The nanobody covered a patch of hypoxanthine-guanine phosphoribosyltransferase from Mycoplasma pneumoniae where a helix near the N-terminus lies beside short strands and loops from both ends of the chain. This surface mixes small and hydrophobic side chains with polar ones and exposed backbone.

Target sequence: MGIKSIIIDQKQVEAGCNAALKWCNEHFAGKQVIVLGILKGCIPFLGKLISQFTFDLQLDFVAVASYHGGSRQQEAPKIVLDMSHDPKGKDILLIEDIVDSGRSIKLVLDLLHTRKAKSVILVSFIEKLKPREADIKVDYSCFKNQDEFLVGFGLDYQGFYRNLPYVGVFDPEDN

Starting nanobody: EVQLVESGGGVVQPGGSLRLSCVASRITVSDYAMAWYRQTPGNQRDWLATILSPGSTAYADSVKGRFTVSRDNAKNTVYLQMNSLRPEDTALYYCRDVDNGYWGQGTLVTVSS

Computed backbone of the complex, before any changes:
């Protein structure tokens, strides 16, 4: 078993999505945008938003996986599915489920910078409350969380729970 | 220990207005999504309004246009302004720190003539 408590219930998920939607529509009004989702976790959040965006957009995705290098102890993120549209000169709306360490985000931001995107706006469903670790700035977050292990609404444990319509605190060792 | 203390409830006539306050301790209200719920006897708590950390707001359809959620960061306080009150708004009103799952004790609002 493992879900100890529901912290962001289904109604709050809807409220957060509606507020993020309004923010994005106002911020990107009159612009042509690449909406870039970070798979797989972005899907529930992006799914609540995408059909309600009022600006011109191309939808795209990128997937990042953790990788254990042979002689290295640290995990290094690696692009395992690249975006298909050219971001050069484009305004980018980057959609993430949660910003924690920022390692995956940093890789994607660096990629977009190298490819000369005009601007990148990062919108996350959840932002962990941590000291600023690098030059990672979250431009909008629906919710902030201290330091709990979370599942639901795109957040997973071993690929499970992404489909929950809420966010809960999870204990992997609870049986 | 996080505490959320609601106040401002009372008896009001239909069509009247009331302002609820939620004073927080041990958290900073601007760091978290803060929400108002209400509960009638025998029912689940119903969500009403949320103010997110960035300041964005969202409302349940039943209160949109009549209720306004706001906050005063200097006082570490969240407000619910309730206008055009109806008898069906009679309930126990709760403040919630959504992100961390904390609830206040509630304040009673009675709308009757």
């Amino acid at each position: 078993m493992g879900i100890k408590s529901i912290i962001i219930d289904q109604k709050q998920v809807e409220a957060g999505c509606n507020a993020a939607l309004k923010w994005c529509n106002e911020h990107f009004a009159g612009k042509q945008v690449i909406v870039l989702g970070i798979l797989k976790g972005c899907i529930p959040f992006l799914g609540k938003l995408i059909s309600q965006f009022t600006f011109d957009l191309q939808l795209d995705f990128v997937a990042v996986a953790s990788y254990h290098g042979g002689s290295r102890q640290q995990e290094a993120p690696k692009i395992v599915l690249d975006m298909s549209h050219d971001p050069k000169g484009k305004d980018i709306l980057l959609i993430e489920d949660i910003v924690d360490s920022g390692r995956s985000i940093k890789l994607v931001l660096d990629l977009l910078h190298t490819r000369k995107a005009k601007s990148v706006i990062l919108v996350s469903f959840i932002e962990k409350l941590k000291p600023r670790e690098a030059d990672i700035k979250v431009d909008y977050s629906c919710f902030k969380n201290q330091d709990e292990f979370l599942v639901g609404f795109g957040l997973d444990y071993q690929g499970f729970y992404r489909n929950l319509p809420y966010v809960g605190v999870f204990d992997p060792e609870d049986n | 220990e996080v505490q959320l203390v609601e106040s401002g409830g009372g008896v009001v006539q239909p069509g009247g207005s009331l302002r609820l306050s939620c004073v927080a301790s041990r958290i900073t209200v601007s760091d978290y999504a803060m929400a108002w719920y209400r509960q009638t006897p025998g029912n689940q708590r119903d969500w009403l309004a949320t103010i997110l950390s960035p300041g964005s707001t969202a409302y349940a359809d039943s209160v949109k246009g009549r209720f306004t959620v706001s906050r005063d960061n200097a006082k570490n306080t969240v407000y619910l302004q309730m206008n055009s009150l109806r008898p069906e708004d009679t309930a126990l009103y709760y403040c919630r720190d959504v992100d961390n799952g904390y609830w206040g004790q509630g304040t009673l609002v009675t709308v009757s003539s």

All structures and effects described here came from computation, and none was measured in an experiment. Residues are numbered sequentially along each chain, without an antibody numbering scheme. Each mutant was made from the best design so far and compared with it.

## N100L

N100L ranked lower than the starting design. In CDR3, N100 had only grazed target Q146, and with hydrophobic leucine there the complex could not be modelled reliably. So light a contact did not explain the loss, and N100 was kept.

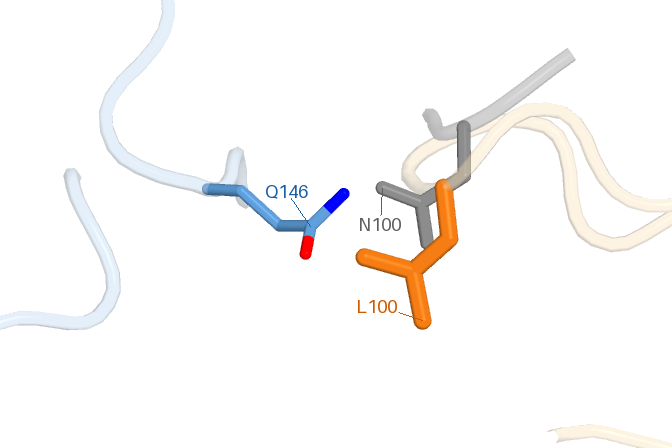
N100L near target Q146, with the old side chain in gray, the new one in orange and target residues in blue. Each close-up shows one of several predicted models, with close polar atoms joined by dashes; only those that persist from model to model count as bonds in the text.

## R96G

R96G was predicted to be harmful. R96 in CDR3 had formed a salt bridge with target D9 and a hydrogen bond to the backbone of target I7. Glycine can supply neither side-chain interaction, which probably explains why the mutant had no dependable placement. Arginine stayed.

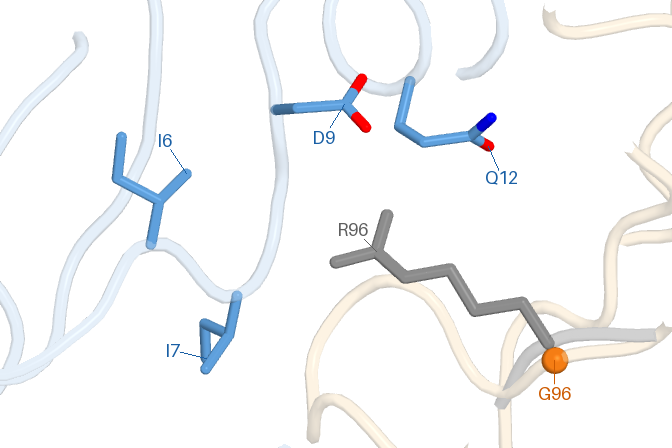
R96G laid onto the earlier pose, with target I6, I7, D9 and Q12.

## T57P

Predicted affinity decreased with T57P. T57 in CDR2 had no consistent contact with the target, yet the mutant's position became uncertain. Proline restricts the backbone and may have disturbed neighbouring binder residues S56 and A58, which lay against the target helix. It was dropped.

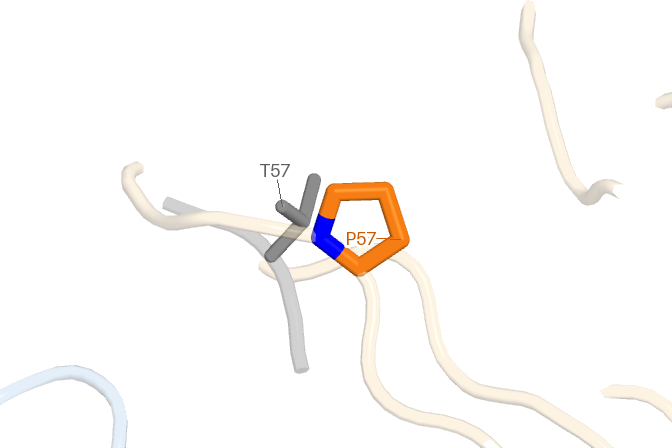
T57P, with no target residue close enough to be drawn.

## Y32R/A35V

The CDR1 pair Y32R/A35V ranked lower and was discarded. Y32 had rested on target L129 and hydrogen-bonded to target Q146, while A35 had just reached target Q12. The mutant gave no trustworthy complex, and the blame could not be divided between the mutations.

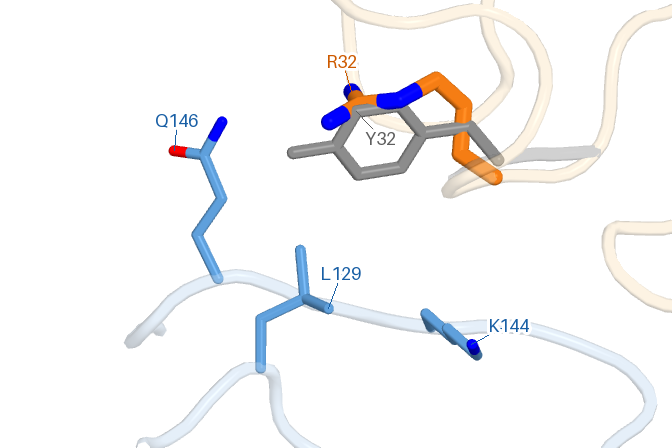
Y32R laid onto the earlier pose, with target L129, K144 and Q146.

## L52Y

L52Y was predicted to be damaging. L52 in CDR2 had fitted against target G16, A19 and F143, a nonpolar patch between helix and strand. Tyrosine left the docking unresolved, perhaps because its larger ring and polar hydroxyl did not suit that space. Leucine remained.

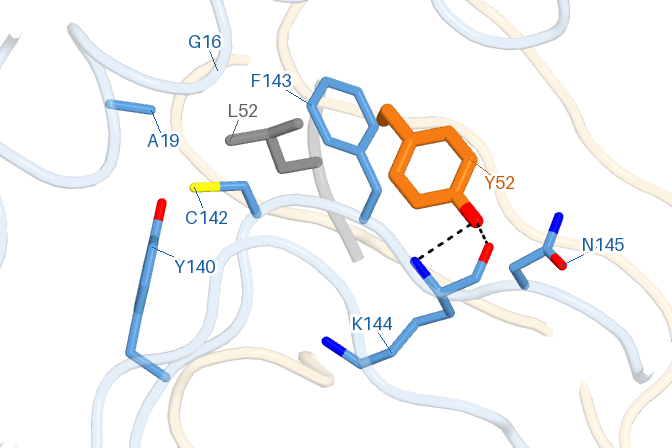
L52Y among target residues including G16, A19 and F143.

## D99G/N100T

With D99G/N100T in CDR3, predicted affinity increased, and this mutant became the best design so far. D99 had lain against target F143 and K144 and hydrogen-bonded to the K144 backbone, whereas G99 bonded through its own backbone to target N145. T100 settled on target Q146, which asparagine had only brushed. In CDR1, D31 gained contact with target L129, and Y32 with target K144. Glycine's flexibility may have let the loop fit the strand better, but neither mutation was tested alone.

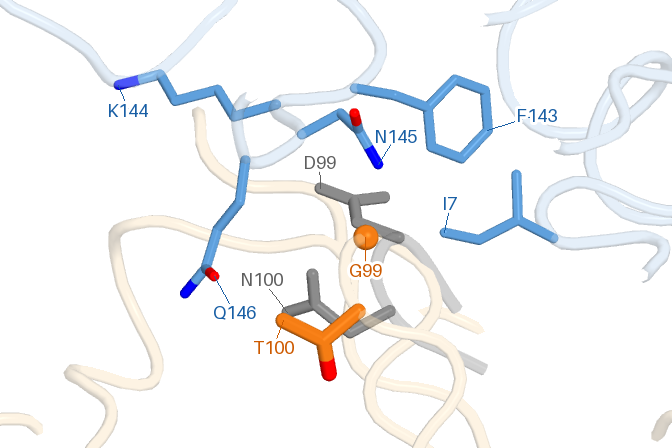
D99G/N100T beside target I7 and F143 through Q146.

## S53E

S53E was predicted to be highly advantageous and was carried forward. By this stage S53 in CDR2 made little contact with target K144, while E53 formed a backbone hydrogen bond to target Y140. Binder L52 and P54 gained packing on target A19, and binder D31 traded its contact with target L129 for a backbone hydrogen bond to target K144. Hydrogen bonds from binder Y32 to target Q146 and binder Y37 to target Q12 were lost. No salt bridge appeared, so the benefit may have come from a reseating of the nanobody.

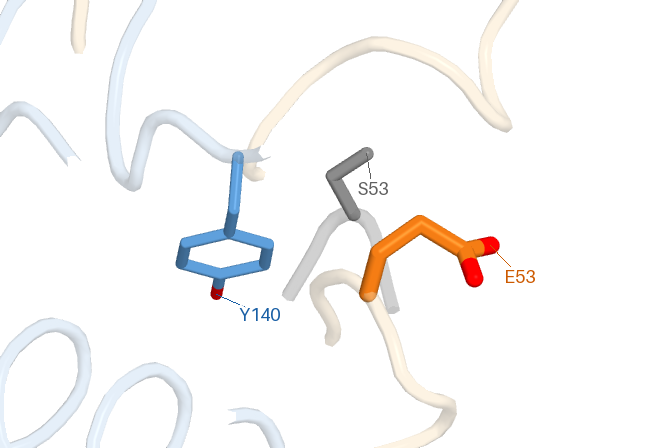
S53E near target Y140, with the old binder laid onto the new pose.

## P54R/G99P

P54R/G99P ranked much lower and was rejected. P54 in CDR2 had nestled against A19, K22 and W23 of the target helix, and the G99 backbone had bonded to target N145. No reliable complex emerged. Either a long, charged arginine on the helix or a rigid proline in CDR3 could have been responsible.

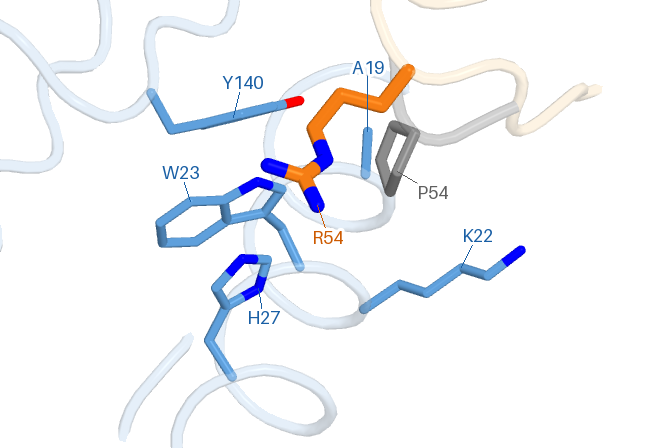
P54R laid onto the earlier pose, with target A19, K22, W23, H27 and Y140.

## Y32R

On its own, Y32R was predicted to be helpful, and it joined the best design so far. Tyrosine had touched target L129 and K144, while arginine packed only on K144. Less contact, now between like charges, did not explain the gain. The earlier loss with Y32R/A35V may have reflected either the valine or the different background, in which Y32 still bonded to target Q146.

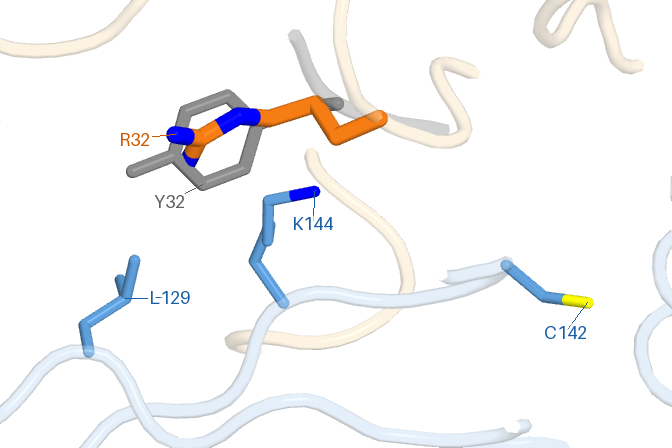
Y32R with target L129, C142 and K144.

## V98T/T100Q

Predicted affinity decreased sharply with V98T/T100Q, and neither mutation was kept. V98 in CDR3 had sat among target I8, Q12 and F143. T100 had packed on target N145 and Q146 and shared a backbone-to-backbone hydrogen bond with target K144. The mutant could not be placed with confidence. A hydroxyl in the largely hydrophobic site at 98, or a longer side chain at 100, might have unsettled the loop.

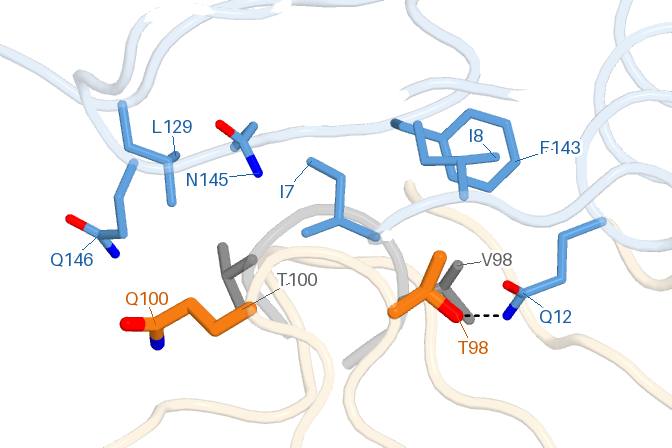
V98T/T100Q with target residues including I8, Q12, F143, N145 and Q146.

## T50V

T50V ranked lower, so threonine was retained. T50 in CDR2 had hydrogen-bonded to target Q12, whereas valine merely skimmed target A15. The backbone hydrogen bond from binder P54 to target K22 also disappeared. Valine has nearly the shape of threonine, which suggested that the hydroxyl was what mattered.

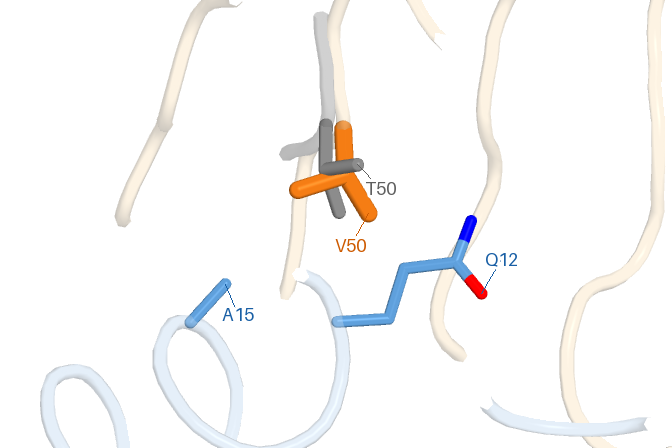
T50V beside target Q12 and A15.

## G99N

G99N was predicted to be very harmful and was set aside. Asparagine preserved the backbone bond to target N145, and added packing on target K144 and a hydrogen bond to its backbone. Binder T50 gained packing on target Q12, and binder L52 moved from target A19 to F143. However, binder R32 lost target K144, and binder P54 lost its bond to target K22. The local gains apparently came at the cost of the wider fit.

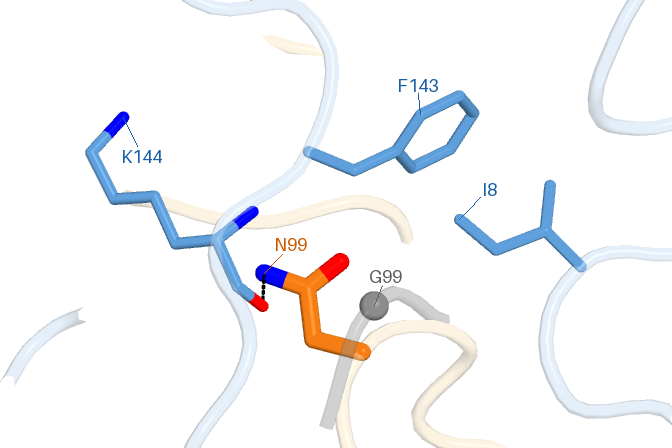
G99N with target I8, F143 and K144.

## T50Q/V98T

T50Q/V98T ranked far lower and was not adopted. T50 had bonded to target Q12, and V98 had packed on target I8, Q12 and F143, but the mutant had no well-defined docking. Glutamine may have been too long to reproduce the threonine's bond. V98T had now appeared in two large losses, though never alone.

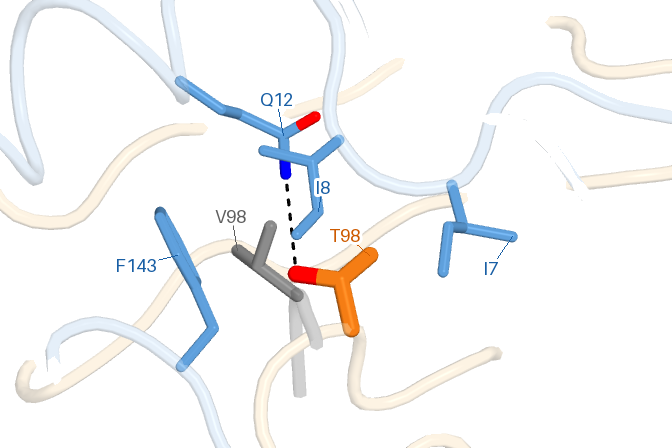
V98T with target I7, I8, Q12 and F143.

## G99P/G101D

G99P/G101D was predicted to be severely damaging, and both CDR3 glycines stayed. G99 had bonded to target N145, while G101 had lain at the edge of contact with target I7. The modelled arrangement became unreliable. Proline lacks a backbone NH and aspartate adds bulk and charge, so either could have disrupted the loop's approach to the strands.

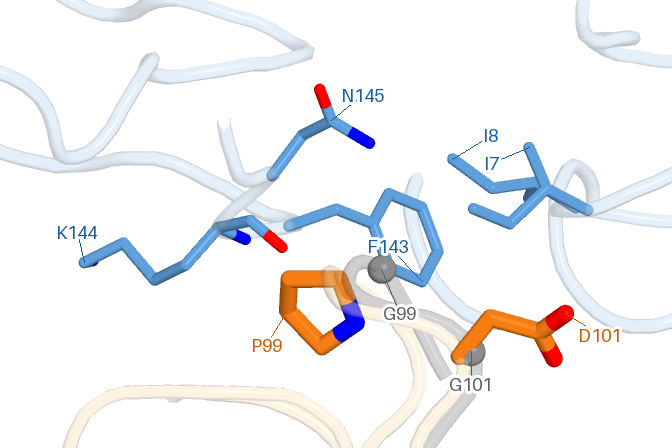
G99P/G101D laid onto the earlier pose, with target I7, I8, F143, K144 and N145.

## G99S

G99S caused a large decrease in predicted affinity and was dropped. Serine kept the bond to target N145 and added others to the backbones of target K144 and Q146. Framework Y37 gained hydrogen bonds to target D9 and Q12, but framework W47 lost its packing on Q12. As with asparagine, binder R32 left target K144 and binder L52 shifted from target A19 to F143. Even a small side chain seemed enough to alter the seating.

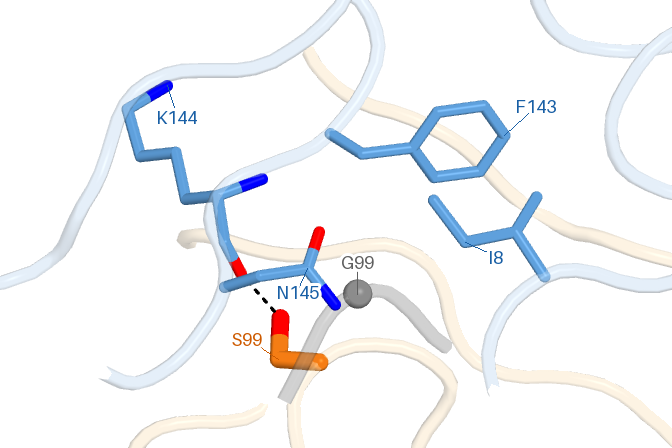
G99S with target I8, F143, K144 and N145.

## G99L

G99L ranked much lower, leaving glycine in place. Leucine replaced the backbone bond to target N145 with packing on target L129, K144, N145 and Q146, and binder E53 gained a salt bridge to K144. Binder D31 and R32 both lost K144, and binder L52 again exchanged target A19 for F143. Polar and hydrophobic side chains had thus caused similar shifts, suggesting that this fit depended on glycine's size or flexibility.

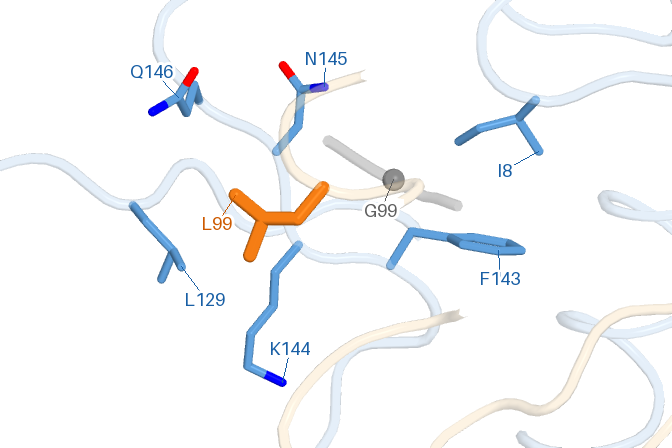
G99L with target I8, L129 and F143 through Q146.

## R32G/Y102F

R32G/Y102F was predicted to be harmful and was not kept. R32 had packed on target K144, and Y102 in CDR3 on target Q146, but both replacements made only glancing contact. Binder L52 gained target F143, while binder P54 lost its bond to target K22 and binder T100 its packing on target N145. Trimming the side chains probably loosened the interface, though their separate effects were unknown.

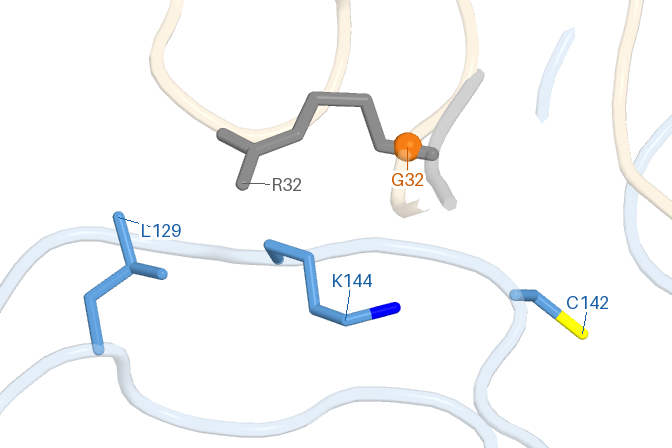
R32G with target L129, C142 and K144.

## What the predictions favored

The best design overall carried Y32R/S53E/D99G/N100T. It ranked far higher than the start, and its interface was modelled with confidence.

Final nanobody: EVQLVESGGGVVQPGGSLRLSCVASRITVSDRAMAWYRQTPGNQRDWLATILEPGSTAYADSVKGRFTVSRDNAKNTVYLQMNSLRPEDTALYYCRDVGTGYWGQGTLVTVSS

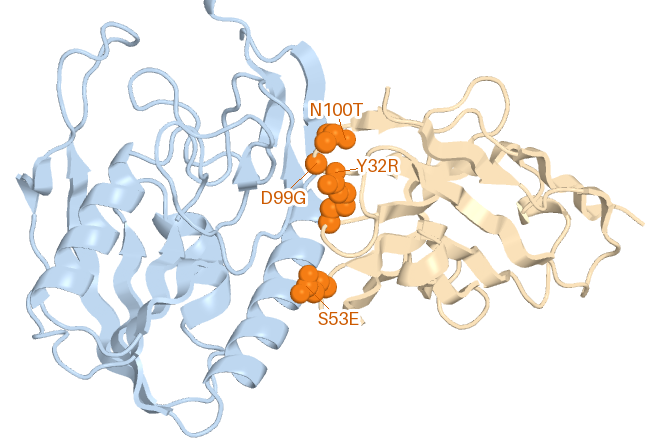
The final complex, with the target in pale blue, the binder in pale orange and side chains that differ from the start as orange spheres.

On the target helix, the predictions favored compact nonpolar side chains: binder L52 on A15 and A19, and binder P54 on A19, K22 and W23. Target Q12 was best met by the hydroxyl of binder T50, with framework W47 alongside. Binder V98 covered the largely hydrophobic patch at target I8 and F143, and binder R96 reached the backbone of target I7.

Along target Y140 to Q146, the favored design relied heavily on backbone hydrogen bonds, made by binder D31, E53, G99 and T100. Glutamate at 53 gave the largest predicted gain from a single mutation, and arginine at 32 helped once the other mutations were present.

The predictions argued against asparagine, serine or leucine in place of binder G99, an aromatic ring at 52, proline at 57, and removal of the hydroxyl at 50 or the arginine at 96. Threonine at 98 and proline at 99 were also suspect, although tested only in pairs. Extra contacts at one residue were not favored when they displaced those around it.